User: The target is a ferredoxin family protein.

Target sequence: MAKINKKFKLFIDEELCKGCNICVELCNLHVFDISPKINNKGYYIPVPERIEDCNGCQICELSCPELSLILEEIRL

Starting minibinder: SKEPKRLRKKKIKKLANGGMREELNKLRDNFDDMIDNAKSDGEKKDLEKKKDKALDNAKTAEKTVKKEKKKIDEEEQQG

Predicted starting complex, target first:
């Protein structure tokens, strides 16, 4: 069944992320989980576990104070 | 990994060249659409709170764009 061709990929710069979880809080489609993964500065990094549910709104990208999140549309 | 840093640098350059205002307008429009479609006063209030937080954090992100653009310009001059 060929319904939806728009897909997204999310890059998180773990060196810049400070674990504020603003992206987790603000995502209305609940793409992110809080991960047990800790970066080299001791911050817990969010994980886009449900990226297939992303609609491309860019709220997480623009609301990150460190600009550690980059949203890219995957073009086929 | 170098790809996230390269993509971030490209994004910063685009935002610094006047793209930030356009992206902020899109962010406001996205929230206003969700608020207009809210089914309850509770949902509407929650979305309004999220909108305020998103816009406030985007102002911080704008400051980061300007700071990082300066850094990029200095690196390219030292070249």

Expert: All structures and outcomes here are computed predictions, with no experimental test behind them.

User: Binder R8 touches target L16, L67 and I70 and hydrogen-bonds to the E66 and L67 backbone, while binder V65 touches target L67. What does R8Q+V65T do?

Expert: The modelled interaction gets weaker, so the start remains the incumbent, the best design so far. Binder Q8 keeps only target I70 and the L67 backbone bond, and binder T65 merely grazes L67. Either replacement could be responsible.

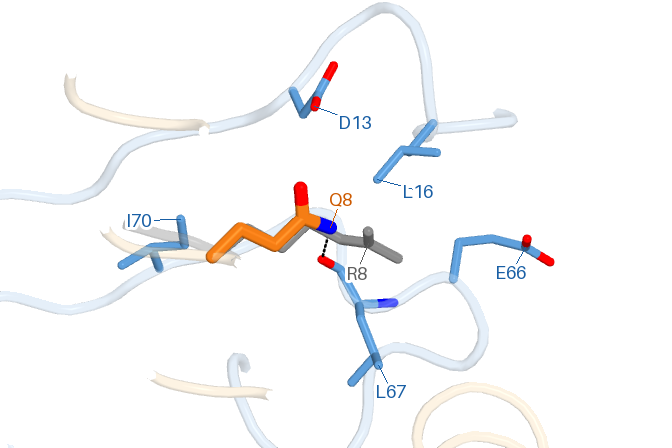
R8Q near target L16, E66, L67 and I70, with the old side chain gray, the new one orange and target residues blue. These views use one predicted model apiece and draw its polar contacts as dashes; some don't hold up in repeat predictions, and the text doesn't count them.

User: What about R8Q alone, starting from those same arginine contacts?

Expert: It also scores below the incumbent. Glutamine again loses the packing on target L16 and L67 and the E66 bond, suggesting that this site needs arginine's reach and multiple hydrogen-bond donors.

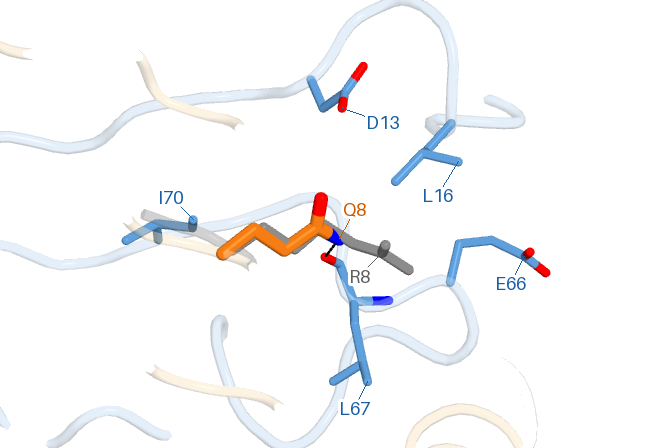
R8Q beside target L16, E66, L67 and I70.

User: Binder N57 rests against target I22 and S63. How does N57K fare?

Expert: It is predicted to be harmless but brings no gain, so the incumbent stays. Lysine touches the same residues, apparently finding no partner for its charge.

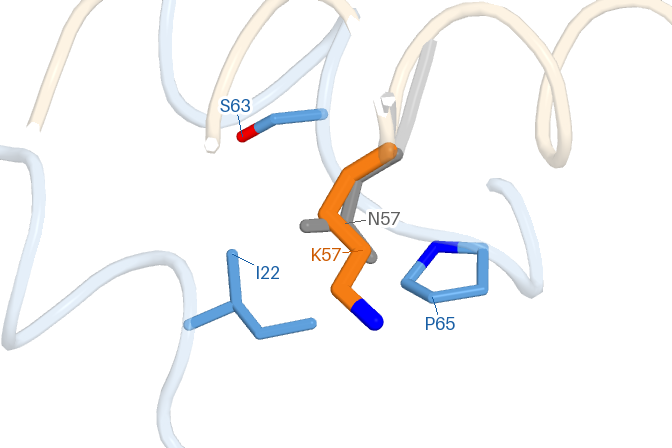
N57K near target I22, S63 and P65.

User: Binder E3 and P4 both contact target F11. What happens with E3T+P4V?

Expert: The modelled interaction gets stronger, making this variant the incumbent. Both positions retain target F11, binder V4 adds target D13, and binder L7 reaches target I70. Valine may seat the first helix more snugly, though the replacements' contributions cannot be separated.

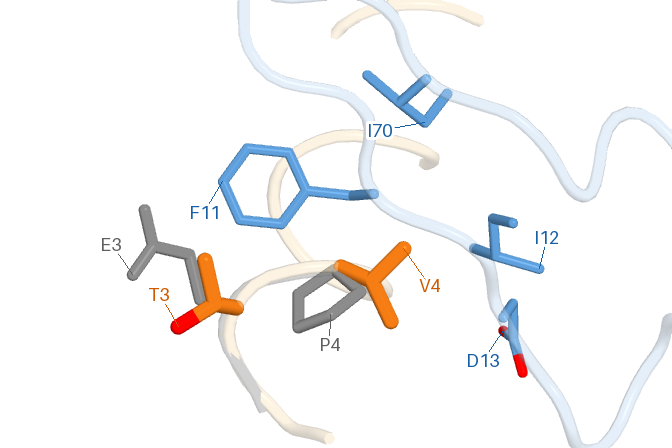
E3T+P4V beside target F11, I12, D13 and I70.

User: And E74K, at a third-helix position without steady target contact?

Expert: The variant scores level with the incumbent and is not kept. Lysine makes no lasting contact either, so the charge reversal is probably too remote to matter.

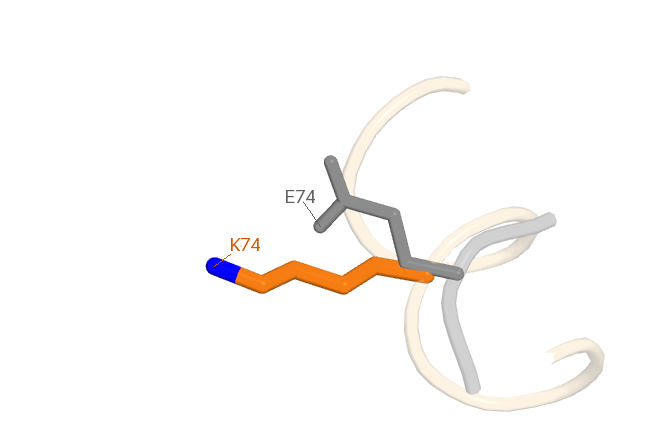
E74K, with no target residue close enough to draw.

User: Binder M34 touches target N28, while binder T64 touches target L67 and bonds to the P65 backbone. What about M34F+T64S?

Expert: The pair is predicted to be harmful. Those contacts survive and phenylalanine adds target L29, but binder K11, T60 and A61 lose target I70, P65 and L67, respectively. Other contacts form, so the binder may shift into a poorer fit.

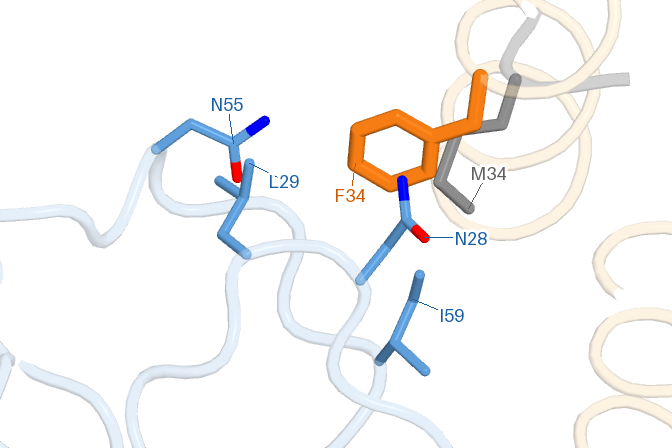
M34F near target N28, L29, N55 and I59.

User: Binder L7 lies against target F11, I70 and E72, and binder E23 against target L62. How does L7F+E23L compare?

Expert: It scores below the incumbent. Binder L23 adds target Q58, while binder F7 loses target I70. The lost packing or the removed charge could matter, but neither is isolated.

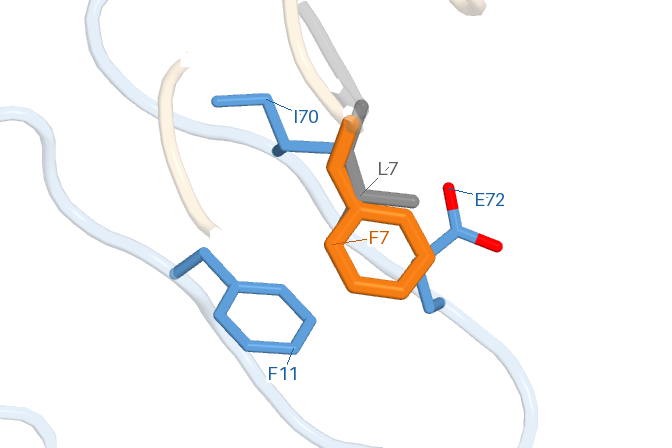
L7F beside target F11, I70 and E72.

User: Binder V4 contacts target F11 and D13. What does V4N do?

Expert: It weakens the modelled interaction. Asparagine keeps only F11, binder T3 loses that ring, and binder K5 loses its salt bridge to target E15. A compact nonpolar side chain seems better at positioning this end of the helix.

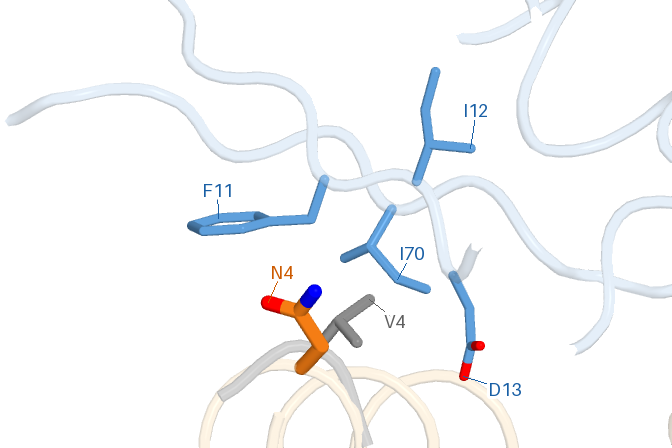
V4N near target F11, I12, D13 and I70.

User: Binder N30 touches target C57 and bonds to its backbone, and binder A61 touches target L67. What comes of N30L+A61L?

Expert: This variant scores above the incumbent and takes its place. Binder L30 trades target C57 for I59, while binder L61 spans target L62 and L67. Covering these hydrophobic side chains plausibly outweighs the lost bond and some lost packing elsewhere, though neither leucine can be credited alone.

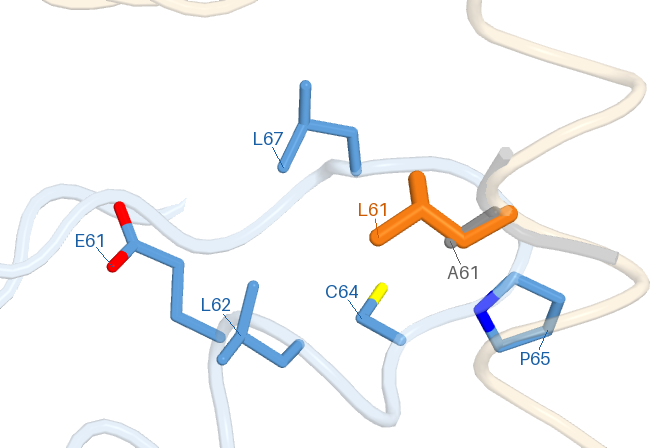
A61L among target L62, C64, P65 and L67.

User: Binder L7 still meets target F11, I70 and E72, and binder L15 only brushes target L67. What about L7I+L15E?

Expert: The modelled interaction gets weaker. Binder I7 loses target E72, and binder E15 has no stable partner. Isoleucine's different branching may fit less well, or the added negative charge may be unwelcome near this acidic surface.

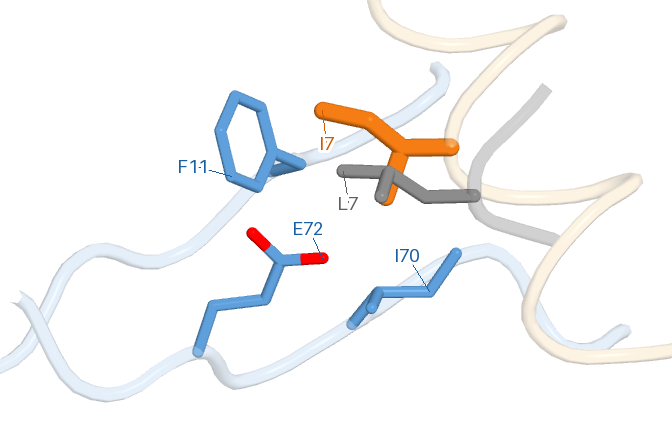
L7I beside target F11, I70 and E72.

User: Binder R8 has its packing and backbone bonds around target L67, and binder L30 touches target I59. How does R8M+L30Y fare?

Expert: It scores far below the incumbent. Binder Y30 keeps target I59, adds C57 and bonds to N55. Binder M8 retains packing on target L67 and I70 but loses L16 and the backbone bonds, and binder K5's salt bridges disappear. Losing arginine is a likely cause, given R8Q, although tyrosine may contribute.

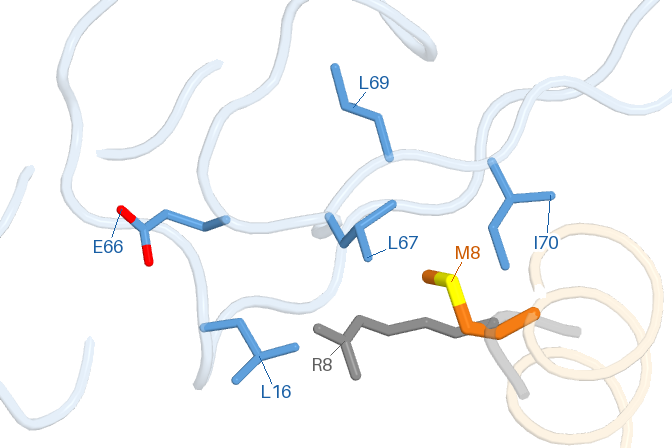
R8M near target L16, E66, L67 and I70.

User: Binder K53 forms a salt bridge with target E25, and binder L61 covers target L62 and L67. What does K53G+L61I do?

Expert: It is predicted to be very harmful. Glycine removes the salt bridge and may loosen the third helix. Binder I61 keeps target L67 but exchanges L62 for S63, C64 and P65, so touching more residues does not guarantee a better design.

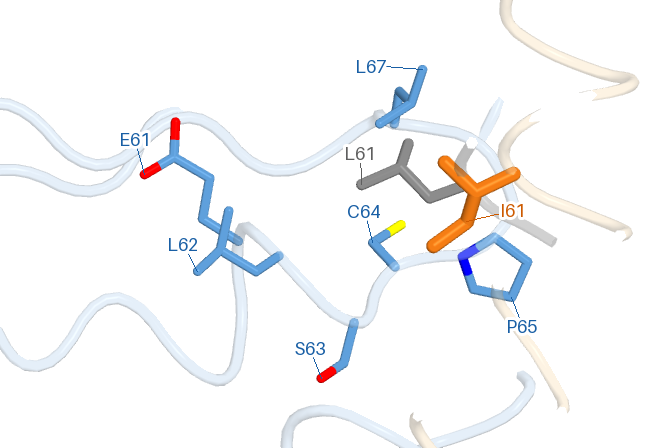
L61I among target L62, S63, C64, P65 and L67.

User: Binder A58 just grazes target L62, which binder L61 contacts along with target L67. And A58W+L61A?

Expert: The modelled interaction gets much weaker. Tryptophan settles against target L62, but alanine hardly reaches the target. Bulk at binder position 58 apparently cannot substitute for the leucine, and may itself crowd the interface.

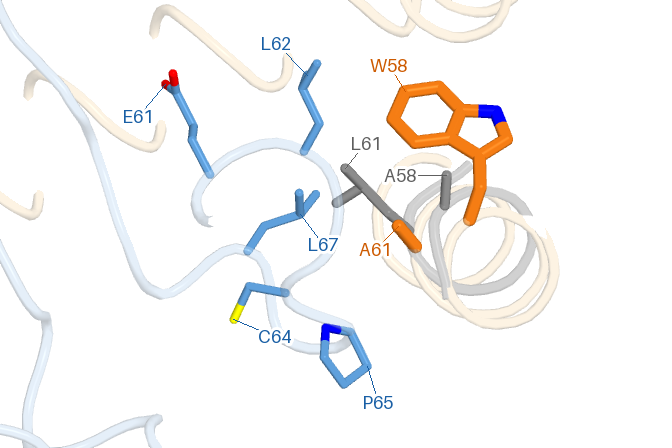
A58W+L61A near target L62, C64, P65 and L67.

User: Binder K50 touches target L26 and bonds to N28, while binder N57 touches target I22 and S63. What about K50H+N57L?

Expert: Together they are predicted to be harmful. Histidine keeps target L26 but bonds to E25 instead of N28, and leucine adds target P65. Binder K53 stops packing against target E25, so competition for that glutamate is one possible explanation.

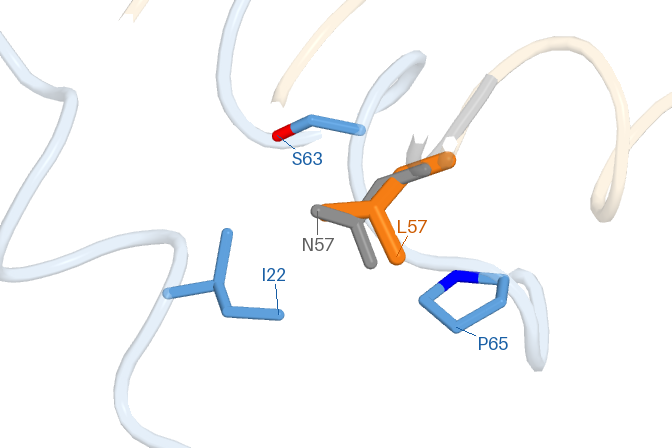
N57L beside target I22, S63 and P65.

User: Binder K26, in the second helix, has no steady target contact. What happens with K26Y?

Expert: The replacement is predicted to be helpful and joins the incumbent. Tyrosine lies against target C57 and L62 and bonds to the C57 backbone, while binder L27 regains target L62. A ring tipped with a hydroxyl probably suits this mix of nonpolar surface and accessible backbone.

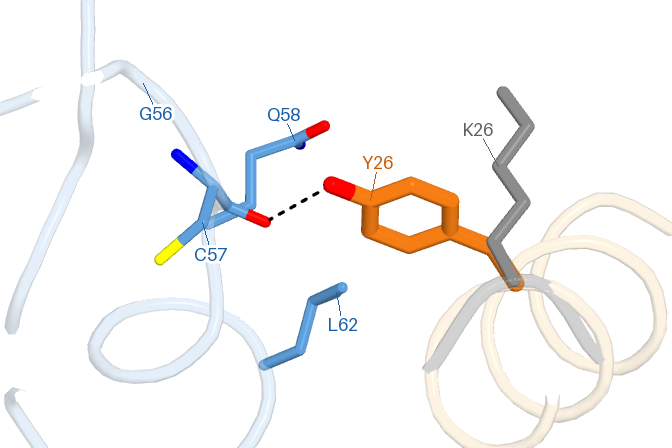
K26Y near target G56, C57, Q58 and L62.

User: Binder K50 engages target L26 and N28, and binder A54 skims target L26 and S63. How does K50A+A54I compare?

Expert: It scores below the incumbent. Isoleucine contacts target L26, I59 and S63, but alanine gives up the N28 bond and scarcely reaches L26. Binder Y26 also loses target L62, so the added bulk may displace neighbouring contacts.

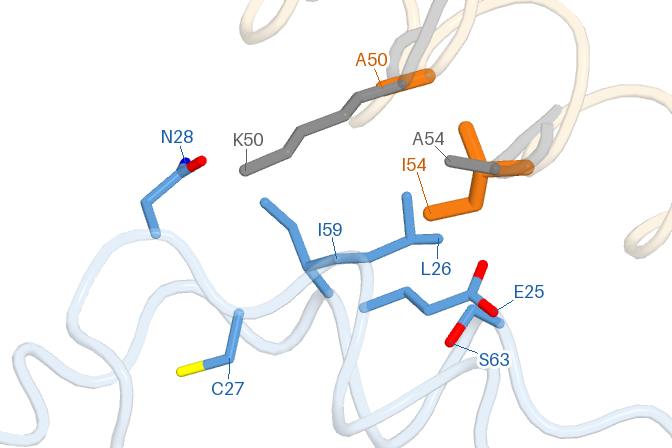
K50A+A54I beside target L26, N28, I59 and S63.

User: Binder L27 sits against target I59 and L62, with binder A54 still skimming target L26 and S63. What does L27F+A54D do?

Expert: The modelled interaction becomes far weaker. Phenylalanine adds target Q58, aspartate makes only glancing contacts, and binder Y26 loses its packing on target C57. Partly burying an unpaired charge could be costly, as could crowding by the ring.

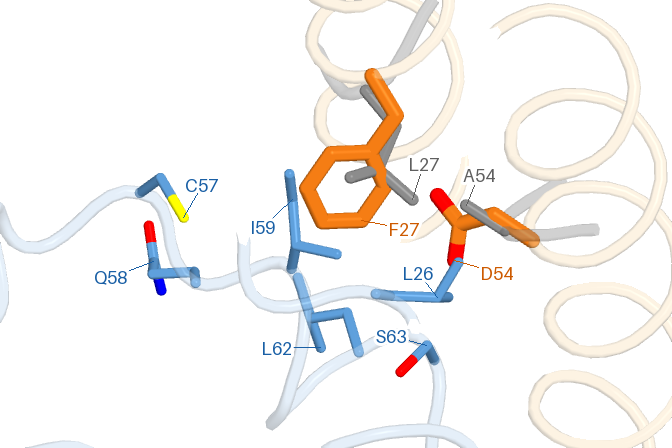
L27F+A54D near target L26, Q58, I59, L62 and S63.

User: Binder L7 touches target F11, I70 and E72, and binder F31 touches target I59. What about L7F+F31Y?

Expert: The modelled interaction is about unchanged, and the incumbent stays. Binder Y31 keeps target I59, while binder F7 again loses target I70. This hints that E23L contributes to the decline with L7F+E23L, although the backgrounds differ.

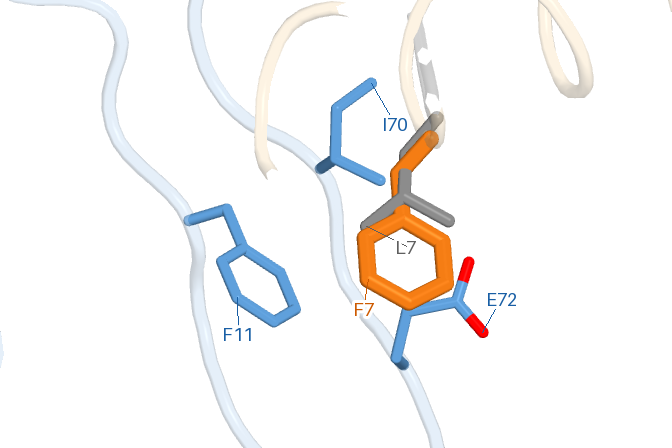
L7F against target F11, I70 and E72.

User: Which design is best overall, and what does this target want?

Expert: The best carries E3T+P4V+K26Y+N30L+A61L. It scores far above the start, with a confidently predicted interface.

Final sequence: SKTVKRLRKKKIKKLANGGMREELNYLRDLFDDMIDNAKSDGEKKDLEKKKDKALDNAKTLEKTVKKEKKKIDEEEQQG

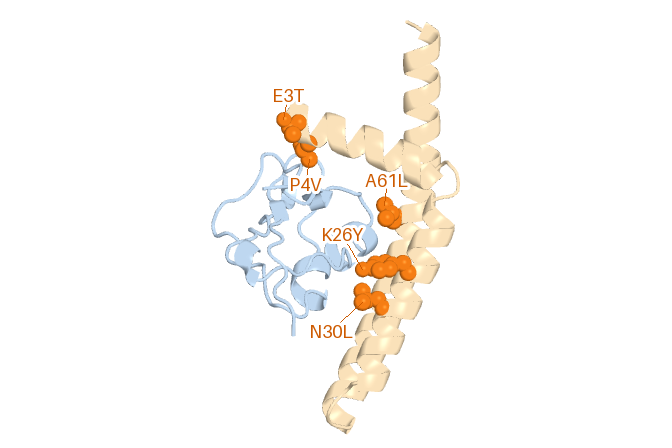
The final complex, with the target pale blue, the binder pale orange and side chains that differ from the start as orange spheres.

In the binder's first helix, the predictions favor arginine at 8 for the target's E66 and L67 backbone, and nonpolar valine at 4 and leucine at 7 around target F11. Binder K5 pairs with target D13 and E15, and binder K11 with target E61.

In the other helices, they favor tyrosine at binder position 26 for target C57, and leucines at binder positions 27, 30 and 61 over the patch formed by target I59, L62 and L67. An aromatic ring at binder position 31 adds to that cover, while binder K50 and K53 supply polar partners for target N28 and E25.

Single replacements argue against glutamine at binder position 8 and asparagine at 4. Less certainly, paired replacements argue against shrinking or reshaping binder L61, removing the lysines at 50 and 53, or putting bulk or charge at 54.